# Mutating a nanobody against a bacterial Glu/Leu/Phe/Val dehydrogenase

The starting design was a 122-residue nanobody modelled against the strands and adjoining loops of a bacterial Glu/Leu/Phe/Val dehydrogenase, possibly a single domain of it.

Target: MEIFNYMEKYNYEELVFFNDSKTGLKAITCIHSTKLGPSLGGTRLWNYKSESEAIEDVLRLARGMSLKSACAGLDLGGGKTVIIAAPKKLKAMNFSGGHTEDLLNL

Starting nanobody: EVQLVESGGGVVQPGGSLRLSCAASGFIFSIAAMYWYRQAAGIERELIASIDDDGNTYYVDSVKGRFTISRDNSENTMYLQMNSLRAEDTGLYYCAAFVTNYGRRVGPSLYWGQGTLVTVSS

Co-folded model of the target and the binder:
């Protein structure tokens, strides 16, 4: 994916990467638009196969939220956060849970 | 201030059921991903179930089919229904939340409750 080309094509405002080396947390926040008002969106934890997959997902989800808000006539922009590596400081999520999620259980 | 308060733990016989609750405050619950962890004696704390803001769920294999995570956004409460309990399910069960502040554009922060004890005695 050519990230800036995609962001320009669909008018994305921000893509923000978080790397907390103390805990091992890695996350991506996308702000699609704040034109209608503050950005709003949820936080998703998913077993992404690659960073590219996580980037694609957060972009689609944030834009999807903008479209849902606009269709509902709300004064809110779309945003989303995805977590691609849970904090390892407690070593509970990424290393002890080590299981691939069954997609049929989503 | 973020607070997570677990309840519903107790002593139960093998094959029994318990329902855990996690009451949340200090953040927008409806947009947060919520998690149950457990810690048995001598073992690191492990993720057992999660639910995101869209209702997508995840379970580790050892609890899949026996445990059900759910949320009630109107009550700011997450639940864990535990059925067919086994001795190996004994441990301290923690509620956790990743909270993102979009207005400040900071990354998600991880918050924990104090835990609730579940004992499955044979």
């Amino acid at each position: 994916m050519e990230i800036f080309n995609y962001m320009e094509k669909y008018n994305y405002e921000e893509l923000v990467f978080f790397n907390d080396s103390k805990t091992g947390l890695k996350a991506i926040t996308c702000i699609h638009s704040t034109k209608l008002g503050p950005s709003l969106g949820g936080t998703r934890l998913w077993n992404y196969k690659s960073e590219s997959e996580a980037i694609e997902d957060v972009l689609r989800l944030a834009r999807g939220m903008s479209l849902k808000s606009a269709c509902a006539g709300l004064d809110l922009g779309g945003g989303k956060t995805v977590i691609i590596a849970a904090p390892k400081k407690l070593k509970a999520m990424n290393f002890s849970g080590g299981h691939t999620e069954d997609l049929l259980n989503l | 201030e973020v607070q997570l308060v677990e309840s519903g733990g107790g002593v139960v016989q093998p094959g029994g059921s318990l329902r855990l609750s996690c009451a949340a405050s200090g953040f927008i619950f409806s947009i947060a991903a919520m998690y149950w962890y457990r810690q048995a004696a001598g073992i690191e704390r492990e993720l057992i179930a999660s639910i995101d803001d869209d209702g997508n769920t995840y379970y580790v294999d050892s609890v899949k089919g026996r445990f059900t995570i759910s949320r009630d956004n109107s009550e700011n409460t997450m639940y864990l229904q535990m059925n067919s309990l086994r001795a190996e399910d004994t441990g301290l069960y923690y509620c956790a939340a990743f909270v993102t502040n979009y207005g400040r554009r900071v990354g998600p922060s991880l918050y924990w409750g104090q835990g609730t004890l579940v004992t499955v005695s044979s």

Numbering is sequential along each chain, not by an antibody scheme. The binder's CDR3 lay across the target's strands through F98, T100, Y102 and P108. CDR1 paired its backbone with target T43, and CDR2 formed salt bridges with target K80.

All structures and changes in binding were computed, and none was checked by experiment. Each mutant was made from the best design so far, called the template.

## 1. T100D

T100D, in CDR3, was expected to hurt binding. The threonine had hydrogen-bonded to target T43, and the mutant could not be placed reliably. A charge may be costly to bury here.

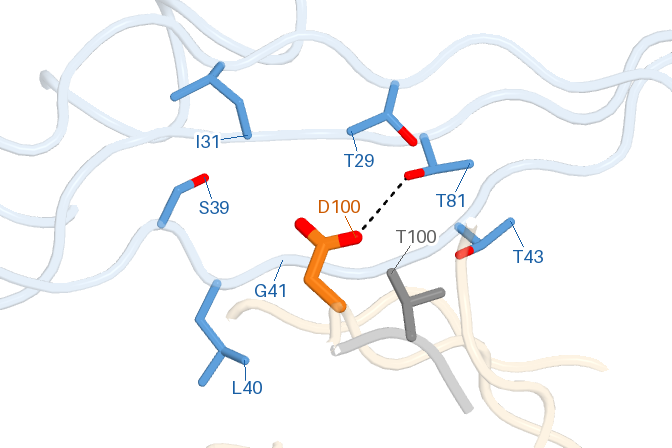
T100D near target T43 and T81, with the old side chain gray, the new one orange and target residues blue. The close-ups each come from a single predicted structure, whose polar contacts are dashed; only those that persist from model to model count as bonds in the text.

## 2. Y58H

Y58H, in CDR2, left predicted affinity about the same. The tyrosine had no consistent target contact to lose, although the mutant's placement was uncertain. The template was kept.

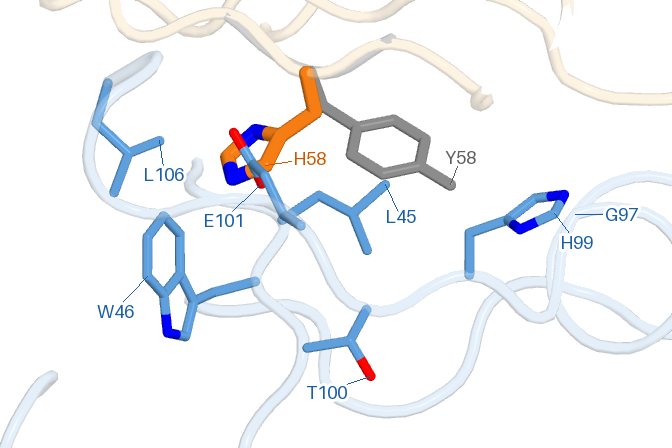
Y58H laid onto the earlier pose, near target L45 and W46.

## 3. Y58E/G107S/S109P

Y58E/G107S/S109P was computed to be unfavorable. In CDR3, G107 had only grazed target F18, while S109, like Y58 in CDR2, had no stable partner. No dependable pose emerged, so contacts did not explain the loss. Removing a glycine and adding a proline may have restricted the loop's shape.

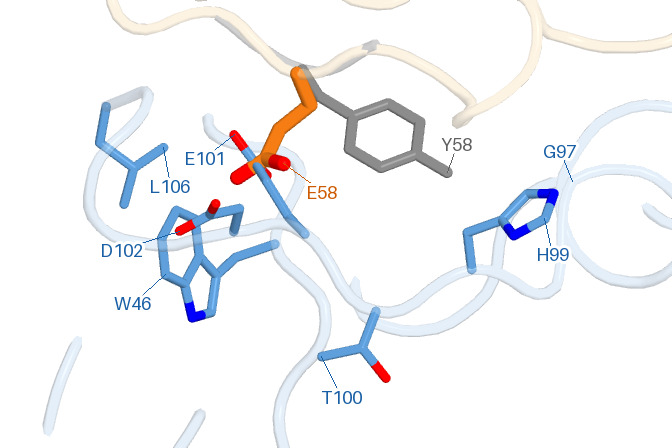
Y58E laid onto the earlier pose, near target W46 and H99.

## 4. Y58E

Y58E alone was computed to be roughly neutral and was not kept. The pose shifted, but neither side chain held a lasting contact. This pointed to the CDR3 mutations as the likelier problem in mutant 3.

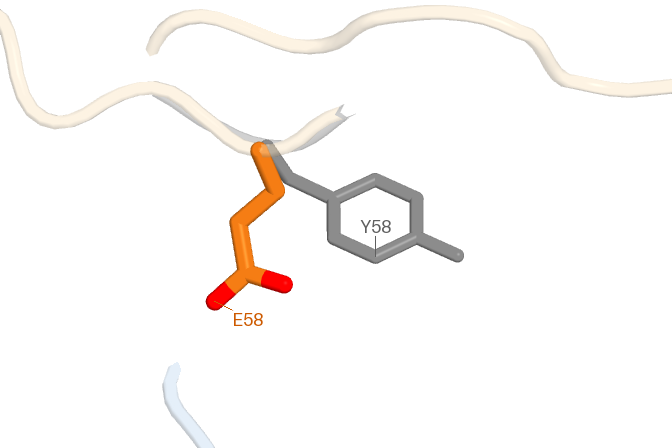
Y58E with the old binder laid onto the new pose and no target residue close enough to draw.

## 5. Y35F/T100V/P108M

Predicted affinity was much higher with Y35F/T100V/P108M, which became the template. In CDR1, F35 packed against target L45 as the tyrosine had. In CDR3, V100 traded the hydrogen bond to target T43 for packing on T81, while M108 kept target A27 and reached F18 instead of T81.

As the pose shifted, binder I31 and D52 gained hydrogen bonds to target T43 and the L45 backbone, respectively, and binder R105 lost its salt bridge to target E14. Better nonpolar coverage of the strands plausibly helped, but this mutant could not assign credit to any one mutation.

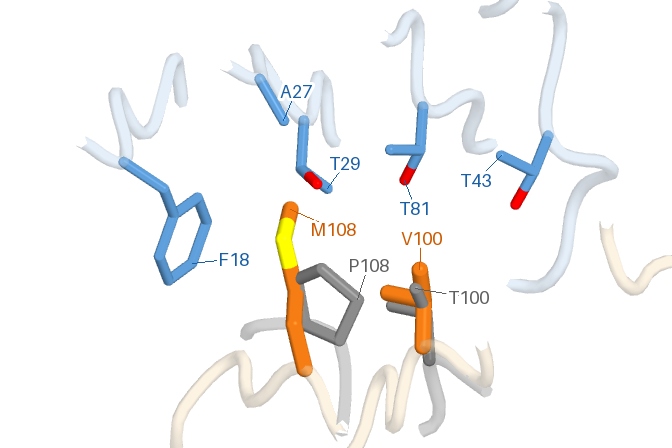
P108M and T100V near target F18, A27 and T81, with the old binder laid onto the new pose.

## 6. I31S/D52H/F98V

I31S/D52H/F98V was computed to be strongly unfavorable. In a shifted pose, S31 in CDR1 kept its backbone hydrogen bonds to target T43 but stopped packing on L40, G41 and G42. In CDR3, V98 retained target I83 and lost L25 and T43. H52 in CDR2 preserved the aspartate's contacts with target R44 and L45. The two smaller side chains probably left gaps, though neither was tested alone.

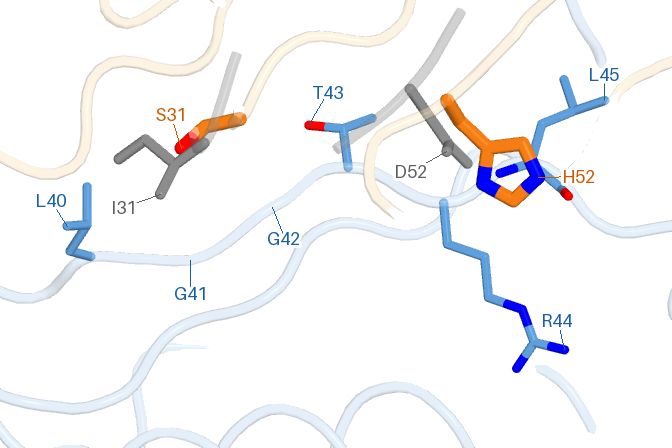
I31S and D52H along the target stretch from L40 to L45.

## 7. M108P

The reversion M108P lowered predicted affinity. The binder adopted a different pose, in which proline touched target F18 but not A27. This isolated a contribution from methionine, whose long, flexible side chain seemed suited to spanning both residues.

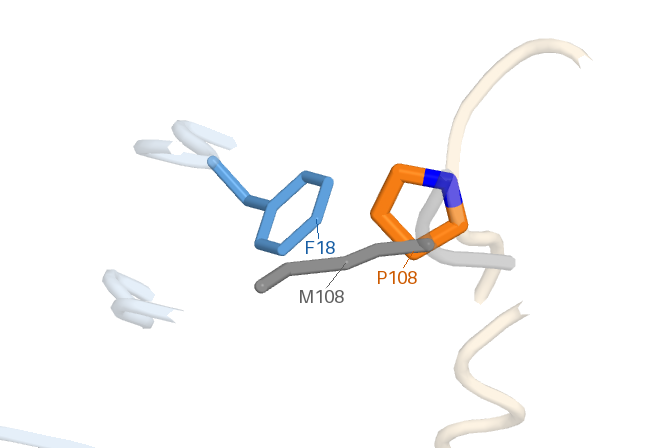
M108P beside target F18, with the old binder laid onto the new pose.

## 8. D53S

D53S, in CDR2, was expected to help and was carried into the template. Serine kept the packing on target G42 and T43 and the backbone pairing with T43. With a shift in pose, it gave up the salt bridge to target K80 and added a hydrogen bond to the T43 backbone. A small hydroxyl, able to donate a hydrogen bond, may suit this strand better than a carboxylate.

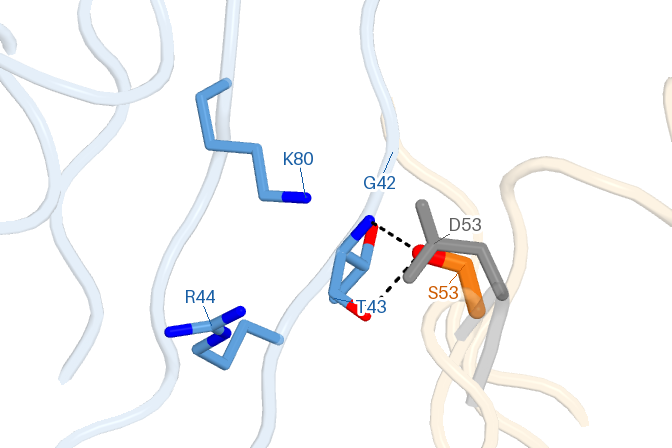
D53S with target G42, T43, R44 and K80.

## 9. F35L/D52E/Y102T

Predicted affinity fell sharply with F35L/D52E/Y102T, and no reliable pose was found. In the template, Y102 of CDR3 had nestled among target T29, S39, L40, G41 and G79, hydrogen-bonding to G41 and T81. Threonine was probably too short to do the same. Binder F35 and D52 had both rested on target L45, so their replacements may also have contributed.

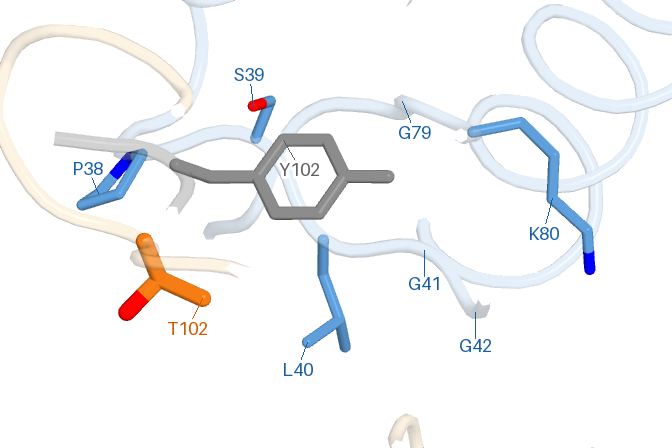
Y102T near target S39, L40, G41 and G79.

## 10. Y58N

Y58N made little difference to predicted binding and was not adopted. In this template the tyrosine lay against target P87, whereas asparagine only brushed L45. Binder L110 picked up target P87 while binder Y37 lost target L90, changes that may have balanced out.

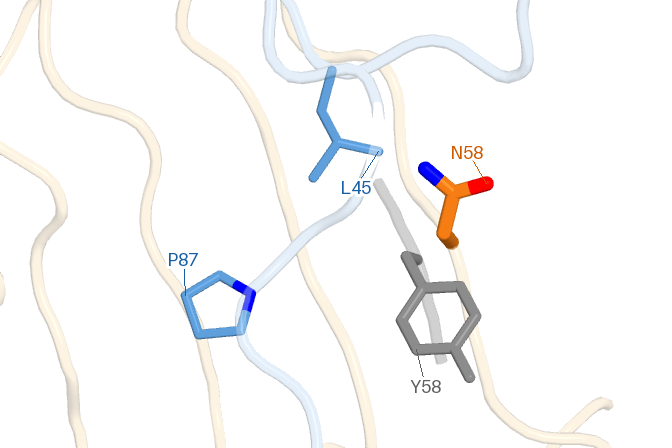
Y58N with target L45 and P87.

## 11. F35M/D52W/Y58F

F35M/D52W/Y58F was expected to hurt. The pose shifted, M35 lost hold of target L45, and F58 moved from target P87 to L45. W52 packed against target T43, L45 and I83 but lacked the aspartate's hydrogen bond to the L45 backbone. The salt bridge from binder D54 to target K80 also disappeared, as did packing by binder A33 and Y37. The bulky indole may have displaced its neighbors.

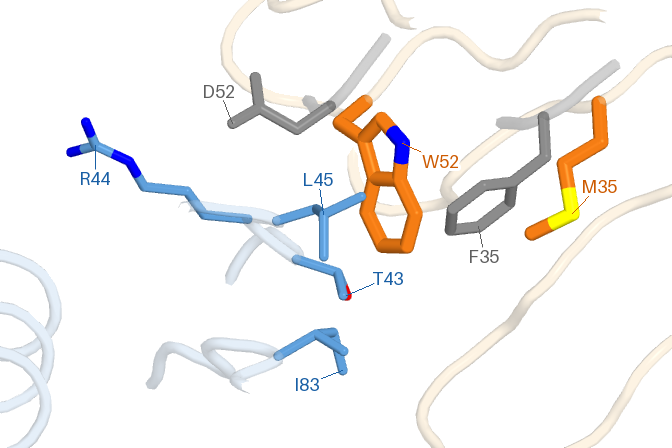
D52W and F35M near target T43, R44, L45 and I83.

## 12. R104L/V106P/M108L

The CDR3 mutant R104L/V106P/M108L had lower predicted affinity. Position 104 had no regular partner before or after. P106 kept target V16 but lost F18 and T29, and L108 kept target F18 but lost A27. Thinner coverage of the strands probably outweighed new contacts between binder R105 and target L106.

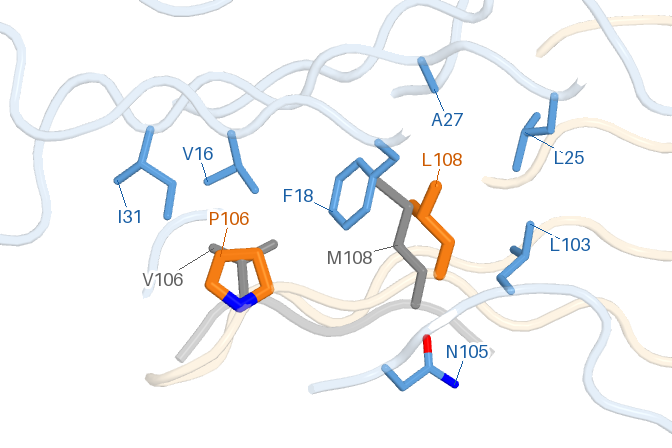
M108L and V106P near target V16, F18 and A27.

## 13. Y102I

On its own, Y102I was computed to be unfavorable. Isoleucine touched only target S39, losing the other packing and the hydrogen bonds to G41 and T81. The site appeared to favor tyrosine's flat ring and hydroxyl over a short, branched side chain, consistent with mutant 9.

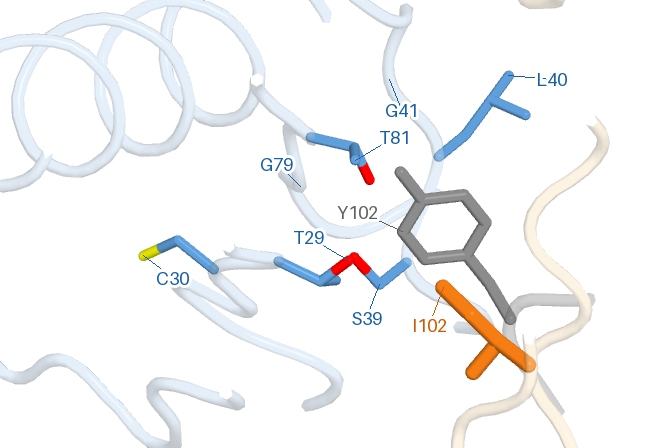
Y102I among target T29, S39, G41 and T81.

## 14. V106Y

V106Y was expected to weaken binding. Tyrosine kept the valine's packing on target V16, F18 and T29 and even added a hydrogen bond to T29. The contacts did not account for the result, although crowding or the cost of burying a hydroxyl might.

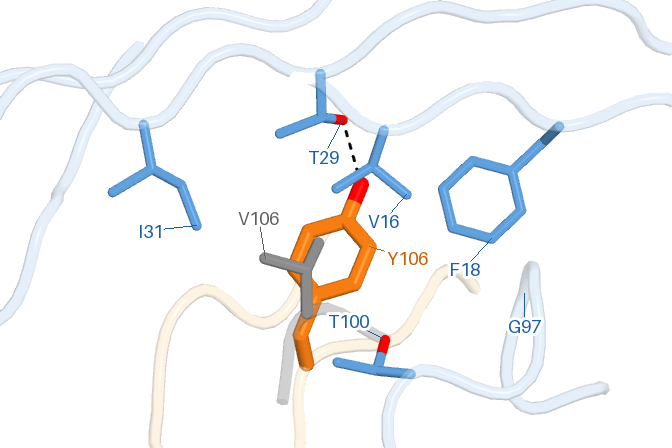
V106Y with target V16, F18 and T29.

## 15. I31K/Y58L/F98L

With I31K/Y58L/F98L, predicted affinity was essentially unchanged, and the template stayed. K31 reproduced the isoleucine's contacts from target L40 to T43, presumably packing through its aliphatic stem. L98 held target L25 and I83 but lost T43, and L58 exchanged target P87 for L45. Unlike valine in mutant 6, leucine at 98 still reached target L25, which may explain the tolerance.

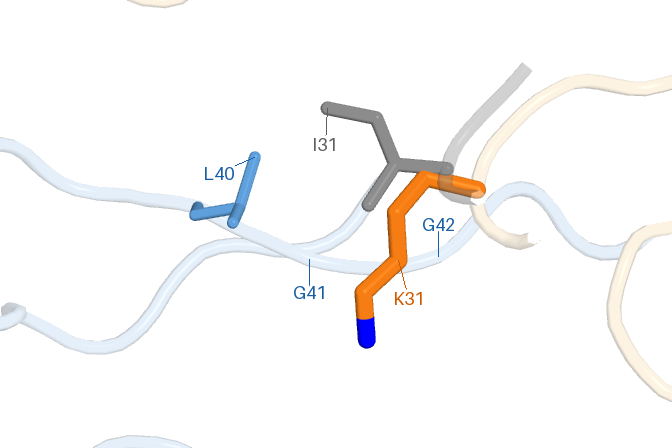
I31K beside target L40, G41 and G42.

## 16. I31T

I31T was expected neither to help nor to hurt and was set aside. Threonine preserved the packing on target L40, G41 and G42 and the backbone hydrogen bonds to T43, though binder F35 lost target L45. Its methyl group may supply packing that serine could not.

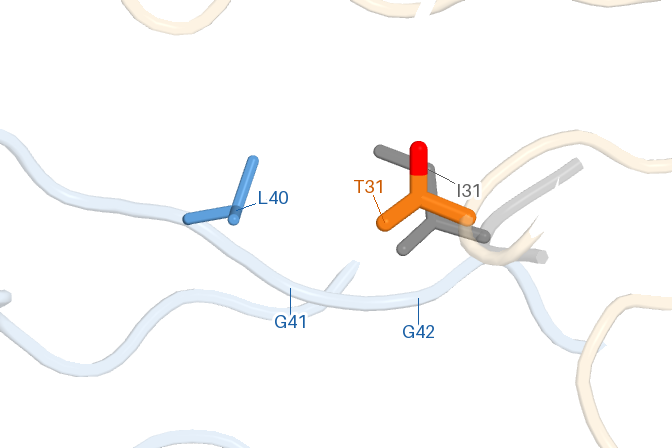
I31T beside target L40, G41 and G42.

## 17. A33Q/S53D/F98H

A33Q/S53D/F98H was computed to be highly unfavorable and gave no trustworthy pose. Binder A33 in CDR1, S53 and F98 had all touched target T43. S53D undid an earlier gain, glutamine may have crowded the alanine's space, and histidine may have been too polar for target L25 and I83. Their effects could not be separated.

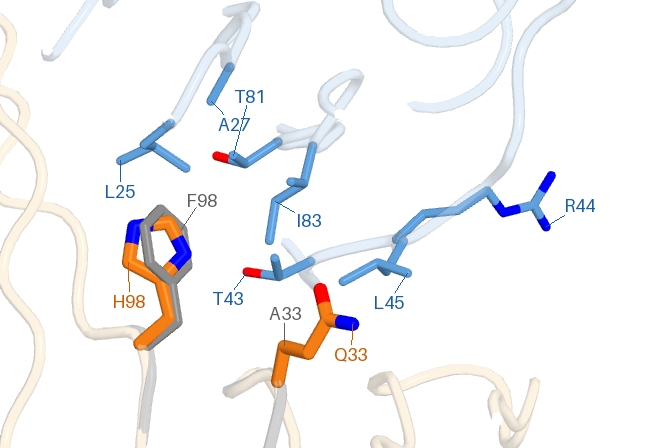
F98H and A33Q laid onto the earlier pose, near target L25, T43 and I83.

## The final design and what the target favors

The best design was mutant 8, carrying Y35F/D53S/T100V/P108M. Its predicted affinity was much higher than the starting design's, and its interface was modelled with moderate confidence.

Final nanobody: EVQLVESGGGVVQPGGSLRLSCAASGFIFSIAAMFWYRQAAGIERELIASIDSDGNTYYVDSVKGRFTISRDNSENTMYLQMNSLRAEDTGLYYCAAFVVNYGRRVGMSLYWGQGTLVTVSS

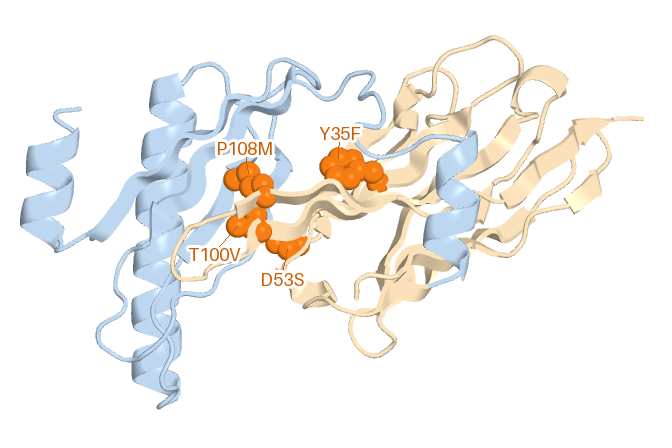
The final complex, with the target pale blue, the binder pale orange and side chains that differ from the start as orange spheres.

The predictions favor a binder that covers the target's strands with well-fitted nonpolar CDR3 side chains. That means phenylalanine, or perhaps leucine, at 98 against target L25 and I83, a compact valine at 106 against V16, F18 and T29, and methionine at 108 across F18 and A27. Binder V100 and F35 fit this pattern, though their benefit was never isolated. Tyrosine is preferred at 102, where it both packs and hydrogen-bonds around target G41 and T81.

Along target L40 to L45, the models favor hydrogen bonds to the backbone, from a small serine at binder position 53, aspartate at 52 and the main chain at 31. Position 31 accepts several side chains that maintain its packing, and 58 is permissive.

The predictions argue against aspartate at binder positions 53 and 100, short branched residues at 102, tyrosine at 106 and proline at 108. Combined mutants also cast doubt on bulk at 33 or 52 and on small or polar residues at 98. Close fit appears to matter more on this surface than an extra salt bridge.